The target was a TrmH family RNA methyltransferase from the Parcubacteria group.

Target sequence: MKKENPKKDDGDLQSDKLGAFEFKSKTLSYDQNKPRNRADYLKWLTDEEVKKYLTEQKLNYGVLIMNLLYDNNAGNIVRSANAFGASEIILYGHKTFDRRASVGSEFYEYFRHIKFTEDIDAIFAEYEVVVAVENNSGAMPLADFKWNPTQKTLMIFGQESGGIPKEILNKCDHVVEISQFGSVRSLNVAVAAGIIMNDYCTKTRGNI

Starting antibody Fv, numbered sequentially along each chain: VH: QVQLQQSGPDVVRPGVSVKISCKGSGYDFIQYNMHWVKQSHAKSLEWIGVIRPYNEETKYNQKFKGKAAITVDKSSSTAYLELARLTSEDSAIYYCASSGPRRGFRYWGQGTSVTVSS VL: DIVLTQSPATLSVTPGDSVSLSCRASQTVSVSLHWYQQKSHESPRLLIKYTKYRLSGIPSRFSGSGSGTDFTLSINSVETEDFGMYFCQQTYSLPLTFGAGTKLELK

Predicted complex (target, then binder):
């Protein structure tokens, strides 16, 4: 039997700011574990209360993860999306990802799944701006890029070994790259995703 | 309060060139594409091409290659359409339009009438 | 080039009528089809983007539907201010193309 946390209600918990919220009616295709990895100020709330609170903190952007070949990067991107307030997570390709990398954060997120069909055009249609994260000759350096928080934005992250398919990349409004000064050809895609999402948070602070 | 302000009407002789300007304000001019569209009296709208102001990359409708040149001046937030070797078939209203790629054209200039007459 | 065929070329109606304007693509454009209104001596005005998403400030009597090759702009209870030209546009592939337009006019 676990001992109750003696720091309950020490002044940092604001559970009364949470209201009722919609909980997902269906589990993902893998066995979902109870989320265990929470910041201290959320520790005593129900899963529904935490999801409601986090929903109110969501920023005006979603993420789309190219999940074309199963790897661990998708779970790490989900974790970053939780940390940086993405409004939803879209899995393009395979429906599942390794939950060990997301450390339970997936429980609090809103997910959609899209197969390899023309459905991606319909998803892009829901967003005002679609930003691909990839190095190429047409990419704008992240340092020069300006986010507009009044525009519903979708960030697209590729797979490590295949990037973003060219036909999808050509449909994006912007292509942004993280400037590199070392010897490697590219950053790990999950690392790049974290940098880009943090950049959004940093540049839009005070404008939301 | 996005605005695309175009230069005024031109009346020109055949064989000459004309350069139309389009000044954008109220949005981030550098980040968004600028399109040019031709509308003749008897025809629907024709897409001429697009420029990405950030890197000045252009793409043209094949019909207008060799006829049209699209440029920008980033410092003044102004795009330009130059039409070369004008003939009477080039008499039309020319619009600039701004949006993200393939999102429909939300913002339009007021149009610039070009009349080619001897 | 993707050809967009609009029909009818002219649509004569009385205010209060409900109408449908057709746009047919020569090959699939998925949902990347947009609708514009152009009144006399004015620039085109984007009404509906991506088949069905009405822009802010556009009256709710305008709606769009379709996918692939067949698209419809519907106007429920036409008002006198709605008369003018209506164009569809595809942004699925380059070159971007427009339909020839449907003229909506008073009967």
């Amino acid at each position: 039997m676990k001992k109750e946390n003696p720091k309950k209600d020490d002044g940092d918990l604001q559970s009364d700011k949470l209201g009722a919220f919609e909980f997902k009616s269906k589990t993902l295709s893998y066995d979902q574990n109870k989320p265990r990895n929470r910041a201290d100020y959320l520790k005593w709330l129900t899963d529904e209360e935490v999801k409601k609170y986090l929903t109110e903190q969501k920023l005006n952007y979603g993420v789309l993860i190219m999940n074309l070949l199963y790897d661990n990067n998708a779970g790490n991107i989900v974790r970053s999306a939780n940390a940086f307030g993405a409004s939803e997570i879209i899995l393009y390709g395979h429906k599942t990802f390794d939950r060990r990398a997301s450390v339970g954060s997936e429980f609090y997120e809103y997910f959609r799944h899209i197969k390899f069909t023309e459905d991606i055009d319909a998803i892009f249609a829901e967003y005002e701006v679609v930003v691909a994260v990839e190095n190429n000759s047409g990419a704008m350096p992240l340092a020069d890029f300006k986010w507009n928080p009044t525009q519903k934005t979708l960030m697209i992250f590729g797979q490590e070994s295949g990037g973003i398919p060219k036909e999808i990349l050509n449909k994006c409004d912007h292509v942004v790259e993280i400037s590199q000064f070392g010897s490697v050809r590219s950053l790990n895609v999950a690392v790049a995703a974290g940098i880009i999402m943090n950049d959004y948070c940093t540049k839009t602070r005070g404008n939301i | 309060q996005v605005q695309l302000q175009q230069s005024g009407p031109d009346v020109v002789r055949p064989g000459v060139s004309v350069k139309i300007s389009c000044k954008g304000s109220g949005y981030d001019f550098i980040q968004y594409n600028m399109h040019w569209v031709k509308q003749s009296h008897a025809k629907s709208l024709e897409w001429i091409g697009v420029i990405r102001p950030y890197n000045e990359e252009t793409k043209y409708n094949q019909k207008f290659k060799g006829k049209a040149a699209i440029t920008v001046d980033k410092s003044s937030s102004t795009a330009y359409l130059e039409l070369a070797r004008l003939t009477s078939e080039d008499s039309a209203i020319y619009y600039c339009a701004s949006s993200g790629p393939r999102r429909g054209f939300r913002y339009w200039g007021q149009g610039t009438s070009v009349t080619v007459s001897s | 080039d993707i050809v967009l065929t609009q029909s009818p070329a002219t649509l004569s109606v009385t205010p209060g009528d409900s109408v449908s304007l057709s746009c047919r693509a020569s090959q699939t454009v998925s949902v990347s089809l947009h609708w514009y209104q152009q009144k006399s001596h004015e620039s085109p005005r984007l009404l509906i983007k991506y088949t069905k998403y009405r822009l802010s400030g556009i009256p709710s009597r305008f709606s769009g539907s379709g996918s692939g090759t067949d698209f419809t702009l519907s106007i429920n209870s036409v008002e006198t201010e709605d008369f003018g030209m209506y164009f569809c546009q595809q942004t699925y592939s380059l070159p971007l193309t427009f339909g020839a337009g449907t003229k909506l006019e008073l009967k």

All structures and outcomes here were computed, not measured, and may not reflect real binding.

## Candidate 1

Light-chain Y50→F changed a CDR-L2 residue that rested against A125, in a target helix. The substitution was computed to be favorable and became the running best. Phenylalanine kept the contact, and a ring without a hydroxyl probably suited alanine's nonpolar methyl group better.

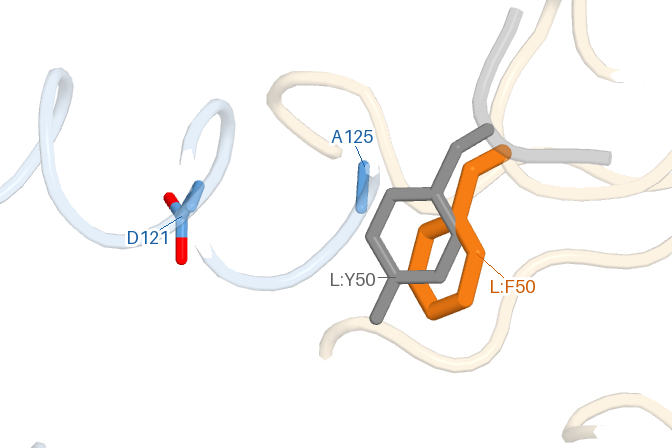
Light-chain Y50→F near target D121 and A125, with the old side chain gray, the new one orange and target residues blue. Dashes in these pictures mark polar contacts in a single prediction; a bond that most other predictions lack is treated as absent in the text.

## Candidate 2

Heavy-chain R52→T was combined with light-chain S30→Y and Y53→F. R52 had grazed target G138 and D173, S30 had hydrogen-bonded to D121, and Y53 had lain against A125 and E126. The candidate came out far behind in the prediction and was dropped. No reliable binding pose emerged, and the loss could not be assigned to one substitution.

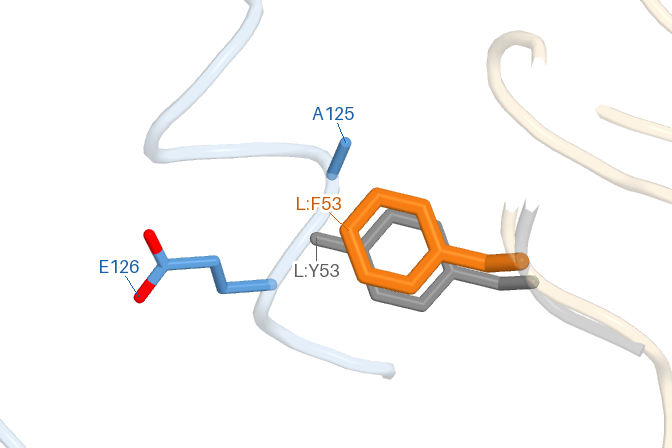
Light-chain Y53→F near target A125 and E126.

## Candidate 3

Heavy-chain R52→K and N55→F, both at CDR-H2 positions that skimmed target G138, accompanied light-chain S30→F at the D121 contact. The set was expected to reduce affinity sharply and was discarded. Its placement was again uncertain. Both this and the previous candidate had altered R52 and put a ring at position 30, leaving either under suspicion.

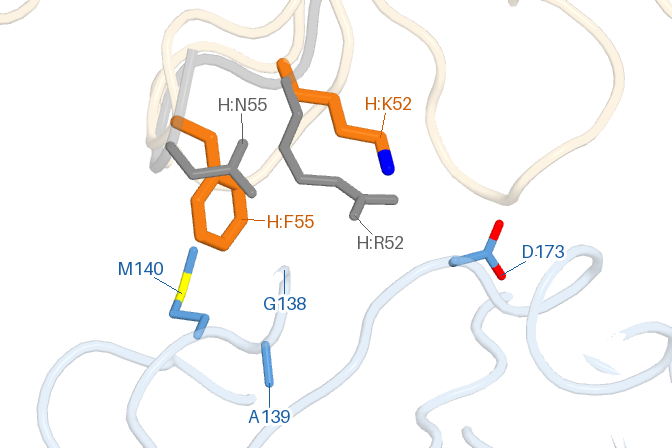
Heavy-chain N55→F and R52→K near target G138, A139, M140 and D173.

## Candidate 4

Light-chain K49→R replaced a framework lysine that only brushed target E128. It was predicted to be neutral and was not kept. Arginine hydrogen-bonded to the target's A125 backbone, and heavy-chain R103 to the E128 backbone, but these additions brought no clear advantage.

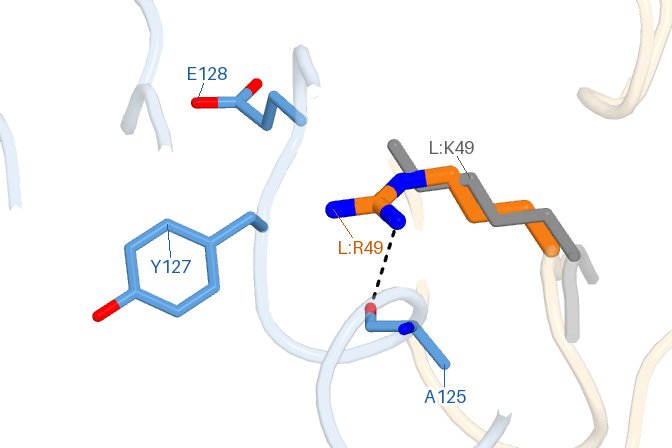
Light-chain K49→R near target A125, Y127 and E128.

## Candidate 5

Light-chain S30→Y alone replaced the CDR-L1 serine bonded to target D121. This was predicted to be strongly deleterious, and serine stayed. The model found no dependable pose. A bulky ring probably could not fit where a small hydroxyl met the carboxylate, which could also account for candidates 2 and 3.

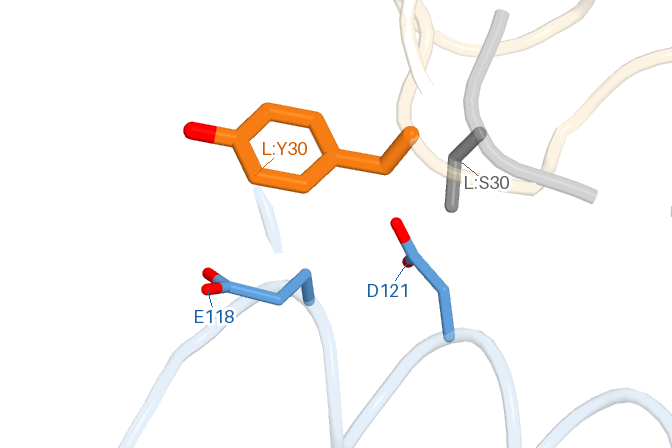
Light-chain S30→Y near target E118 and D121.

## Candidate 6

This candidate carried heavy-chain D28→E, Y54→F and R102→K. D28 had formed a salt bridge with target K146, Y54 had covered M140 and P141, and R102 had paired with E128. Predicted affinity hardly moved, so the running best stood. The conservative replacements at 28 and 54 preserved their contacts, whereas K102 made no lasting one.

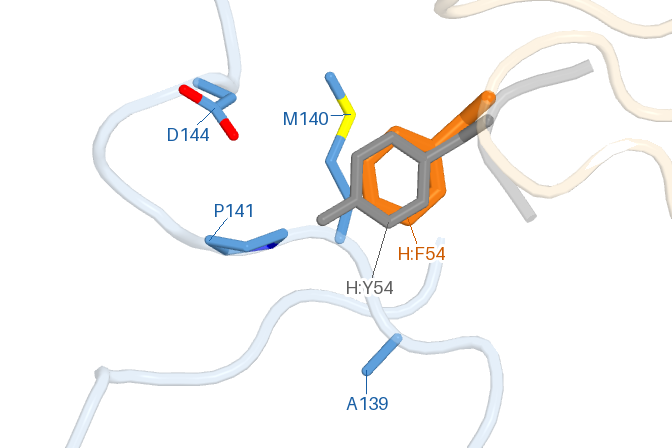
Heavy-chain Y54→F near target A139, M140, P141 and D144.

## Candidate 7

Heavy-chain P101→N replaced a CDR-H3 proline lying against target Q151. It was expected to enhance affinity and became the running best. Asparagine hydrogen-bonded to the target backbone at N170 and C172, while its own backbone bonded to D173. Heavy-chain R52 also reached the D173 backbone. Proline lacks a backbone NH and restricts loop shape, so removing it may have mattered as much as adding the amide.

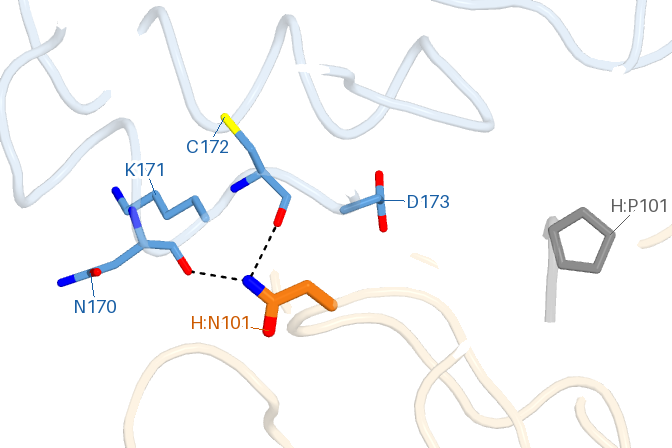
Heavy-chain P101→N near target N170, K171, C172 and D173, with the old binder overlaid on the new pose.

## Candidate 8

Light-chain Y53→E exchanged the ring on target A125 for a carboxylate. The change was computed to be unfavorable and was rejected. Glutamate scarcely reached A125, light-chain S30 switched its hydrogen bond from target D121 to D119, and light-chain Y92 met D121. Lost packing and a negative charge near target E126 were plausible causes.

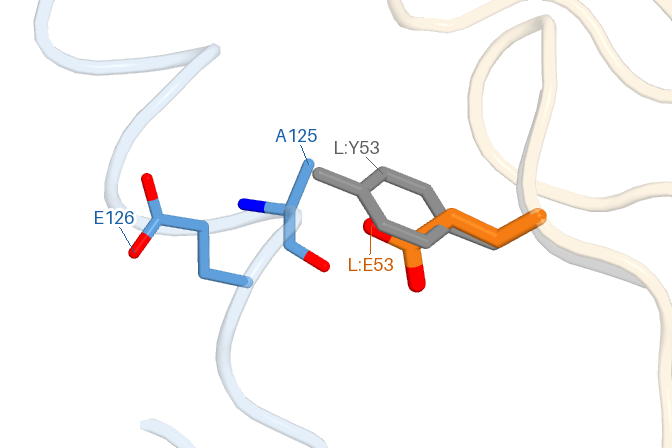
Light-chain Y53→E near target A125 and E126.

## Candidate 9

Heavy-chain Y32→H, N101→S and R103→S were tried together. Y32 had contacted target Q151 and H174, N101 had bonded along N170, C172 and D173, and R103 had bound the Y127 backbone and D173 carboxylate. The candidate came out level in the prediction and was not adopted.

Neither serine held a contact, and H32 merely grazed H174. Heavy-chain R102, however, gained backbone bonds to target F124, Y127 and E128. This may have compensated, suggesting that CDR-H3 had more than one workable arrangement.

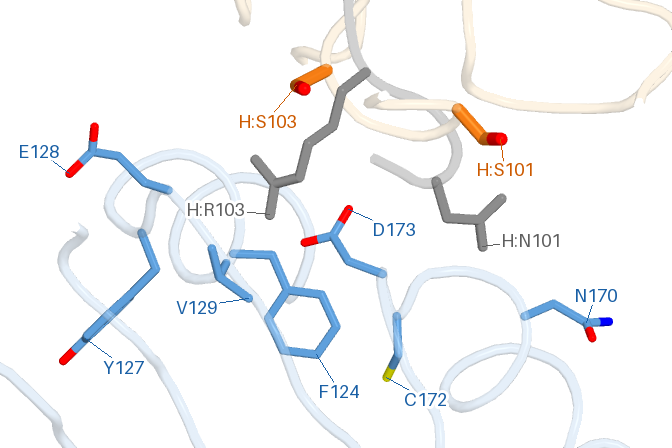
Heavy-chain R103→S and N101→S near target Y127, E128, N170, C172 and D173.

## Candidate 10

Heavy-chain R52→I removed the arginine bonded to the target's D173 backbone. Expected affinity was essentially unchanged, and arginine remained. Isoleucine found no stable partner, so that hydrogen bond appeared dispensable.

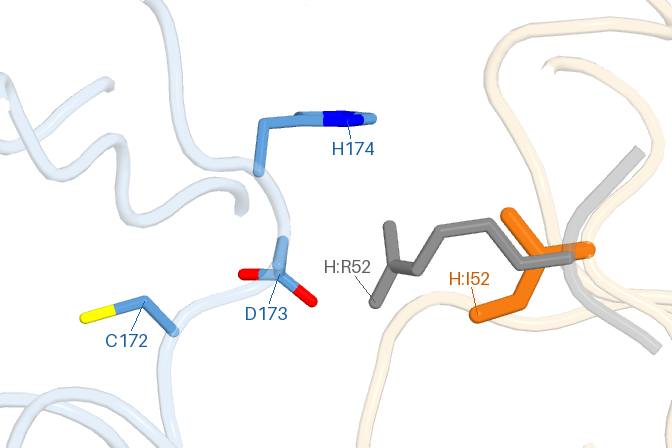
Heavy-chain R52→I near target C172, D173 and H174.

## Candidate 11

Heavy-chain G100→L was joined by light-chain S32→Y and L94→Y. The glycine had only just reached target D173, and neither light-chain residue had a consistent contact. The combination came out ahead in the prediction, and all three entered the running best.

L100 nestled against target V129 and D173, light-chain Y32 packed against and hydrogen-bonded to D121, and Y94 stayed unengaged. Heavy-chain R102 gained contacts with N170 and K171, while heavy-chain D28 lost its salt bridge and Q31 and R52 each lost a hydrogen bond. Filling unused space probably outweighed these losses, though no substitution was isolated.

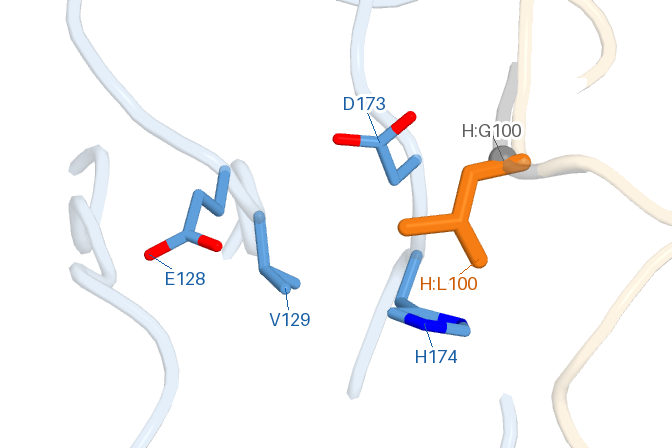
Heavy-chain G100→L near target E128, V129, D173 and H174.

## Candidate 12

Light-chain Y53→W enlarged the ring resting on target A125. The prediction was neutral, and tyrosine was retained. Tryptophan leaned on E126 instead, suggesting that this helix surface accepted either aromatic more readily than glutamate.

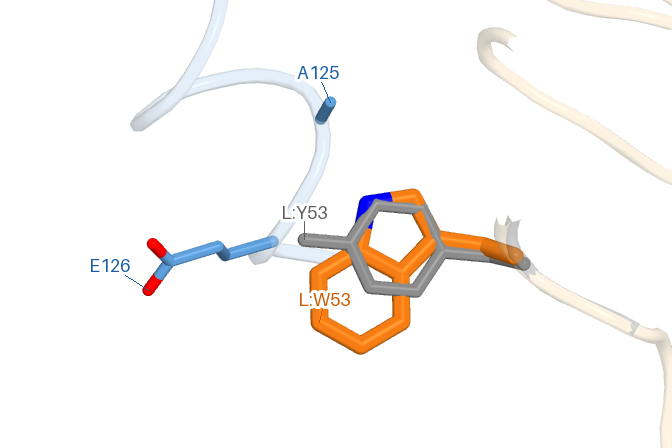
Light-chain Y53→W near target A125 and E126.

## Candidate 13

Heavy-chain Y54→F, now alone, removed the hydroxyl from the ring covering target M140 and P141. No clear change in affinity was computed, so the running best held. Phenylalanine still met M140, implying that the hydroxyl contributed little on this nonpolar patch.

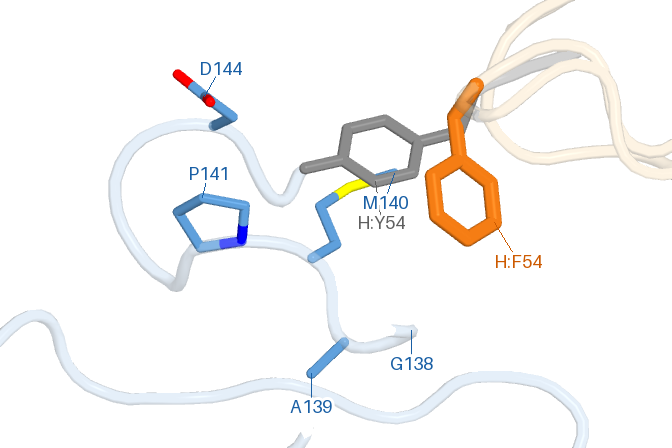
Heavy-chain Y54→F near target M140, P141 and D144.

## Candidate 14

Heavy-chain N55→Y replaced an asparagine in faint contact with target G138. It finished about even in the prediction and was set aside. Tyrosine lay along G138 and A139 and bonded to the A139 and M140 backbone, while heavy-chain Y54 gained a bond to D144. The contacts did not explain the lack of benefit.

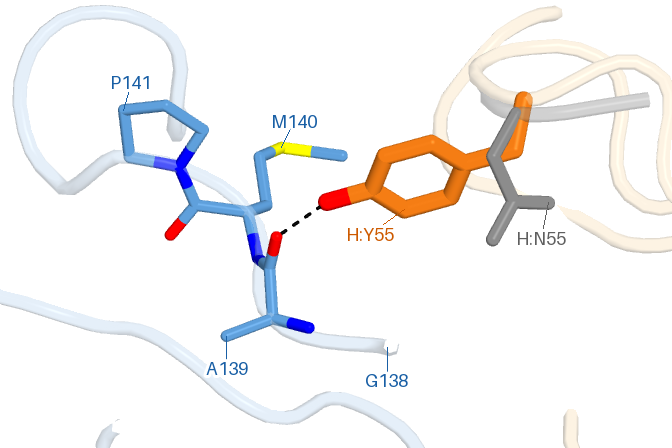
Heavy-chain N55→Y near target G138, A139, M140 and P141.

## Candidate 15

Heavy-chain D28→E lengthened a CDR-H1 side chain that by now hardly reached target K146. This was predicted to be neutral and was not carried forward. Glutamate restored the salt bridge, but water may have competed for both charges enough to cancel any gain.

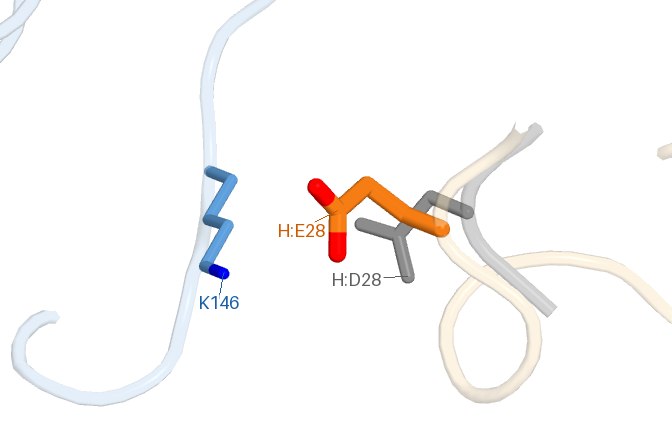
Heavy-chain D28→E near target K146.

## Candidate 16

Light-chain S30→T added a methyl group to the residue hydrogen-bonded to target D121. Computed affinity stayed about the same, and serine was kept. Threonine preserved the bond and added packing, consistent with a position suited to small hydroxyl-bearing side chains.

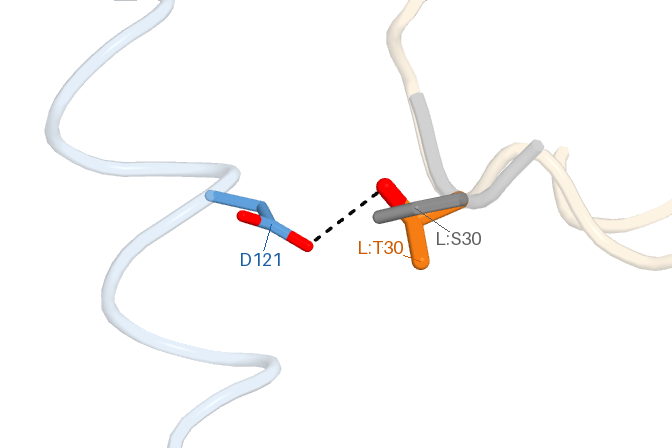
Light-chain S30→T near target D121.

## What the predictions favor

Candidate 11 was the overall best, carrying heavy-chain G100→L and P101→N with light-chain S32→Y, Y50→F and L94→Y. It came out far ahead of the start in the prediction, with a confidently modelled interface.

Final sequence: VH: QVQLQQSGPDVVRPGVSVKISCKGSGYDFIQYNMHWVKQSHAKSLEWIGVIRPYNEETKYNQKFKGKAAITVDKSSSTAYLELARLTSEDSAIYYCASSLNRRGFRYWGQGTSVTVSS VL: DIVLTQSPATLSVTPGDSVSLSCRASQTVSVYLHWYQQKSHESPRLLIKFTKYRLSGIPSRFSGSGSGTDFTLSINSVETEDFGMYFCQQTYSYPLTFGAGTKLELK

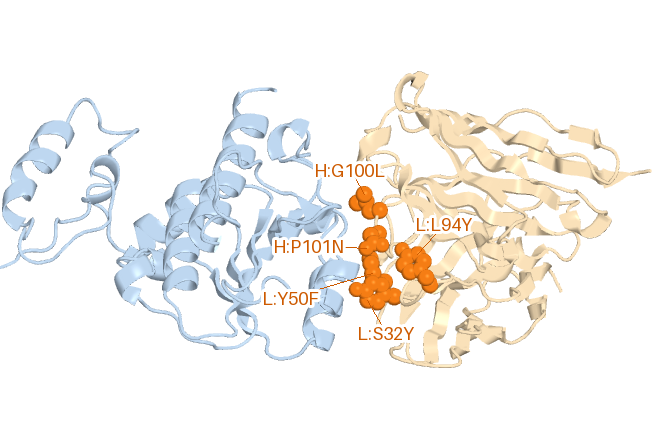
The final complex, with the target pale blue, the binder pale orange and side chains that differ from the start as orange spheres.

Against the target's D121–E126 helix, the predictions favored serine or threonine at light-chain 30, phenylalanine at 50 and an aromatic at 53. They disfavored a bulky ring at 30 and glutamate at 53. Light-chain Y32 offered D121 a second hydrogen bond, although its benefit was predicted only as part of a group.

In heavy-chain CDR-H3, the favored arrangement placed hydrophobic L100 on target V129, asparagine rather than proline at 101 along the N170–D173 backbone, and arginines at 102 and 103 beside N170 and D173, with some room for alternatives. Heavy-chain Q31 and a ring at 54 covered the target's M140 region. Extra polar contacts from heavy-chain 28 and 55 or light-chain 49 brought no predicted gain, so the advice was to preserve the fit against the helix and the CDR-H3 contacts before adding bonds elsewhere.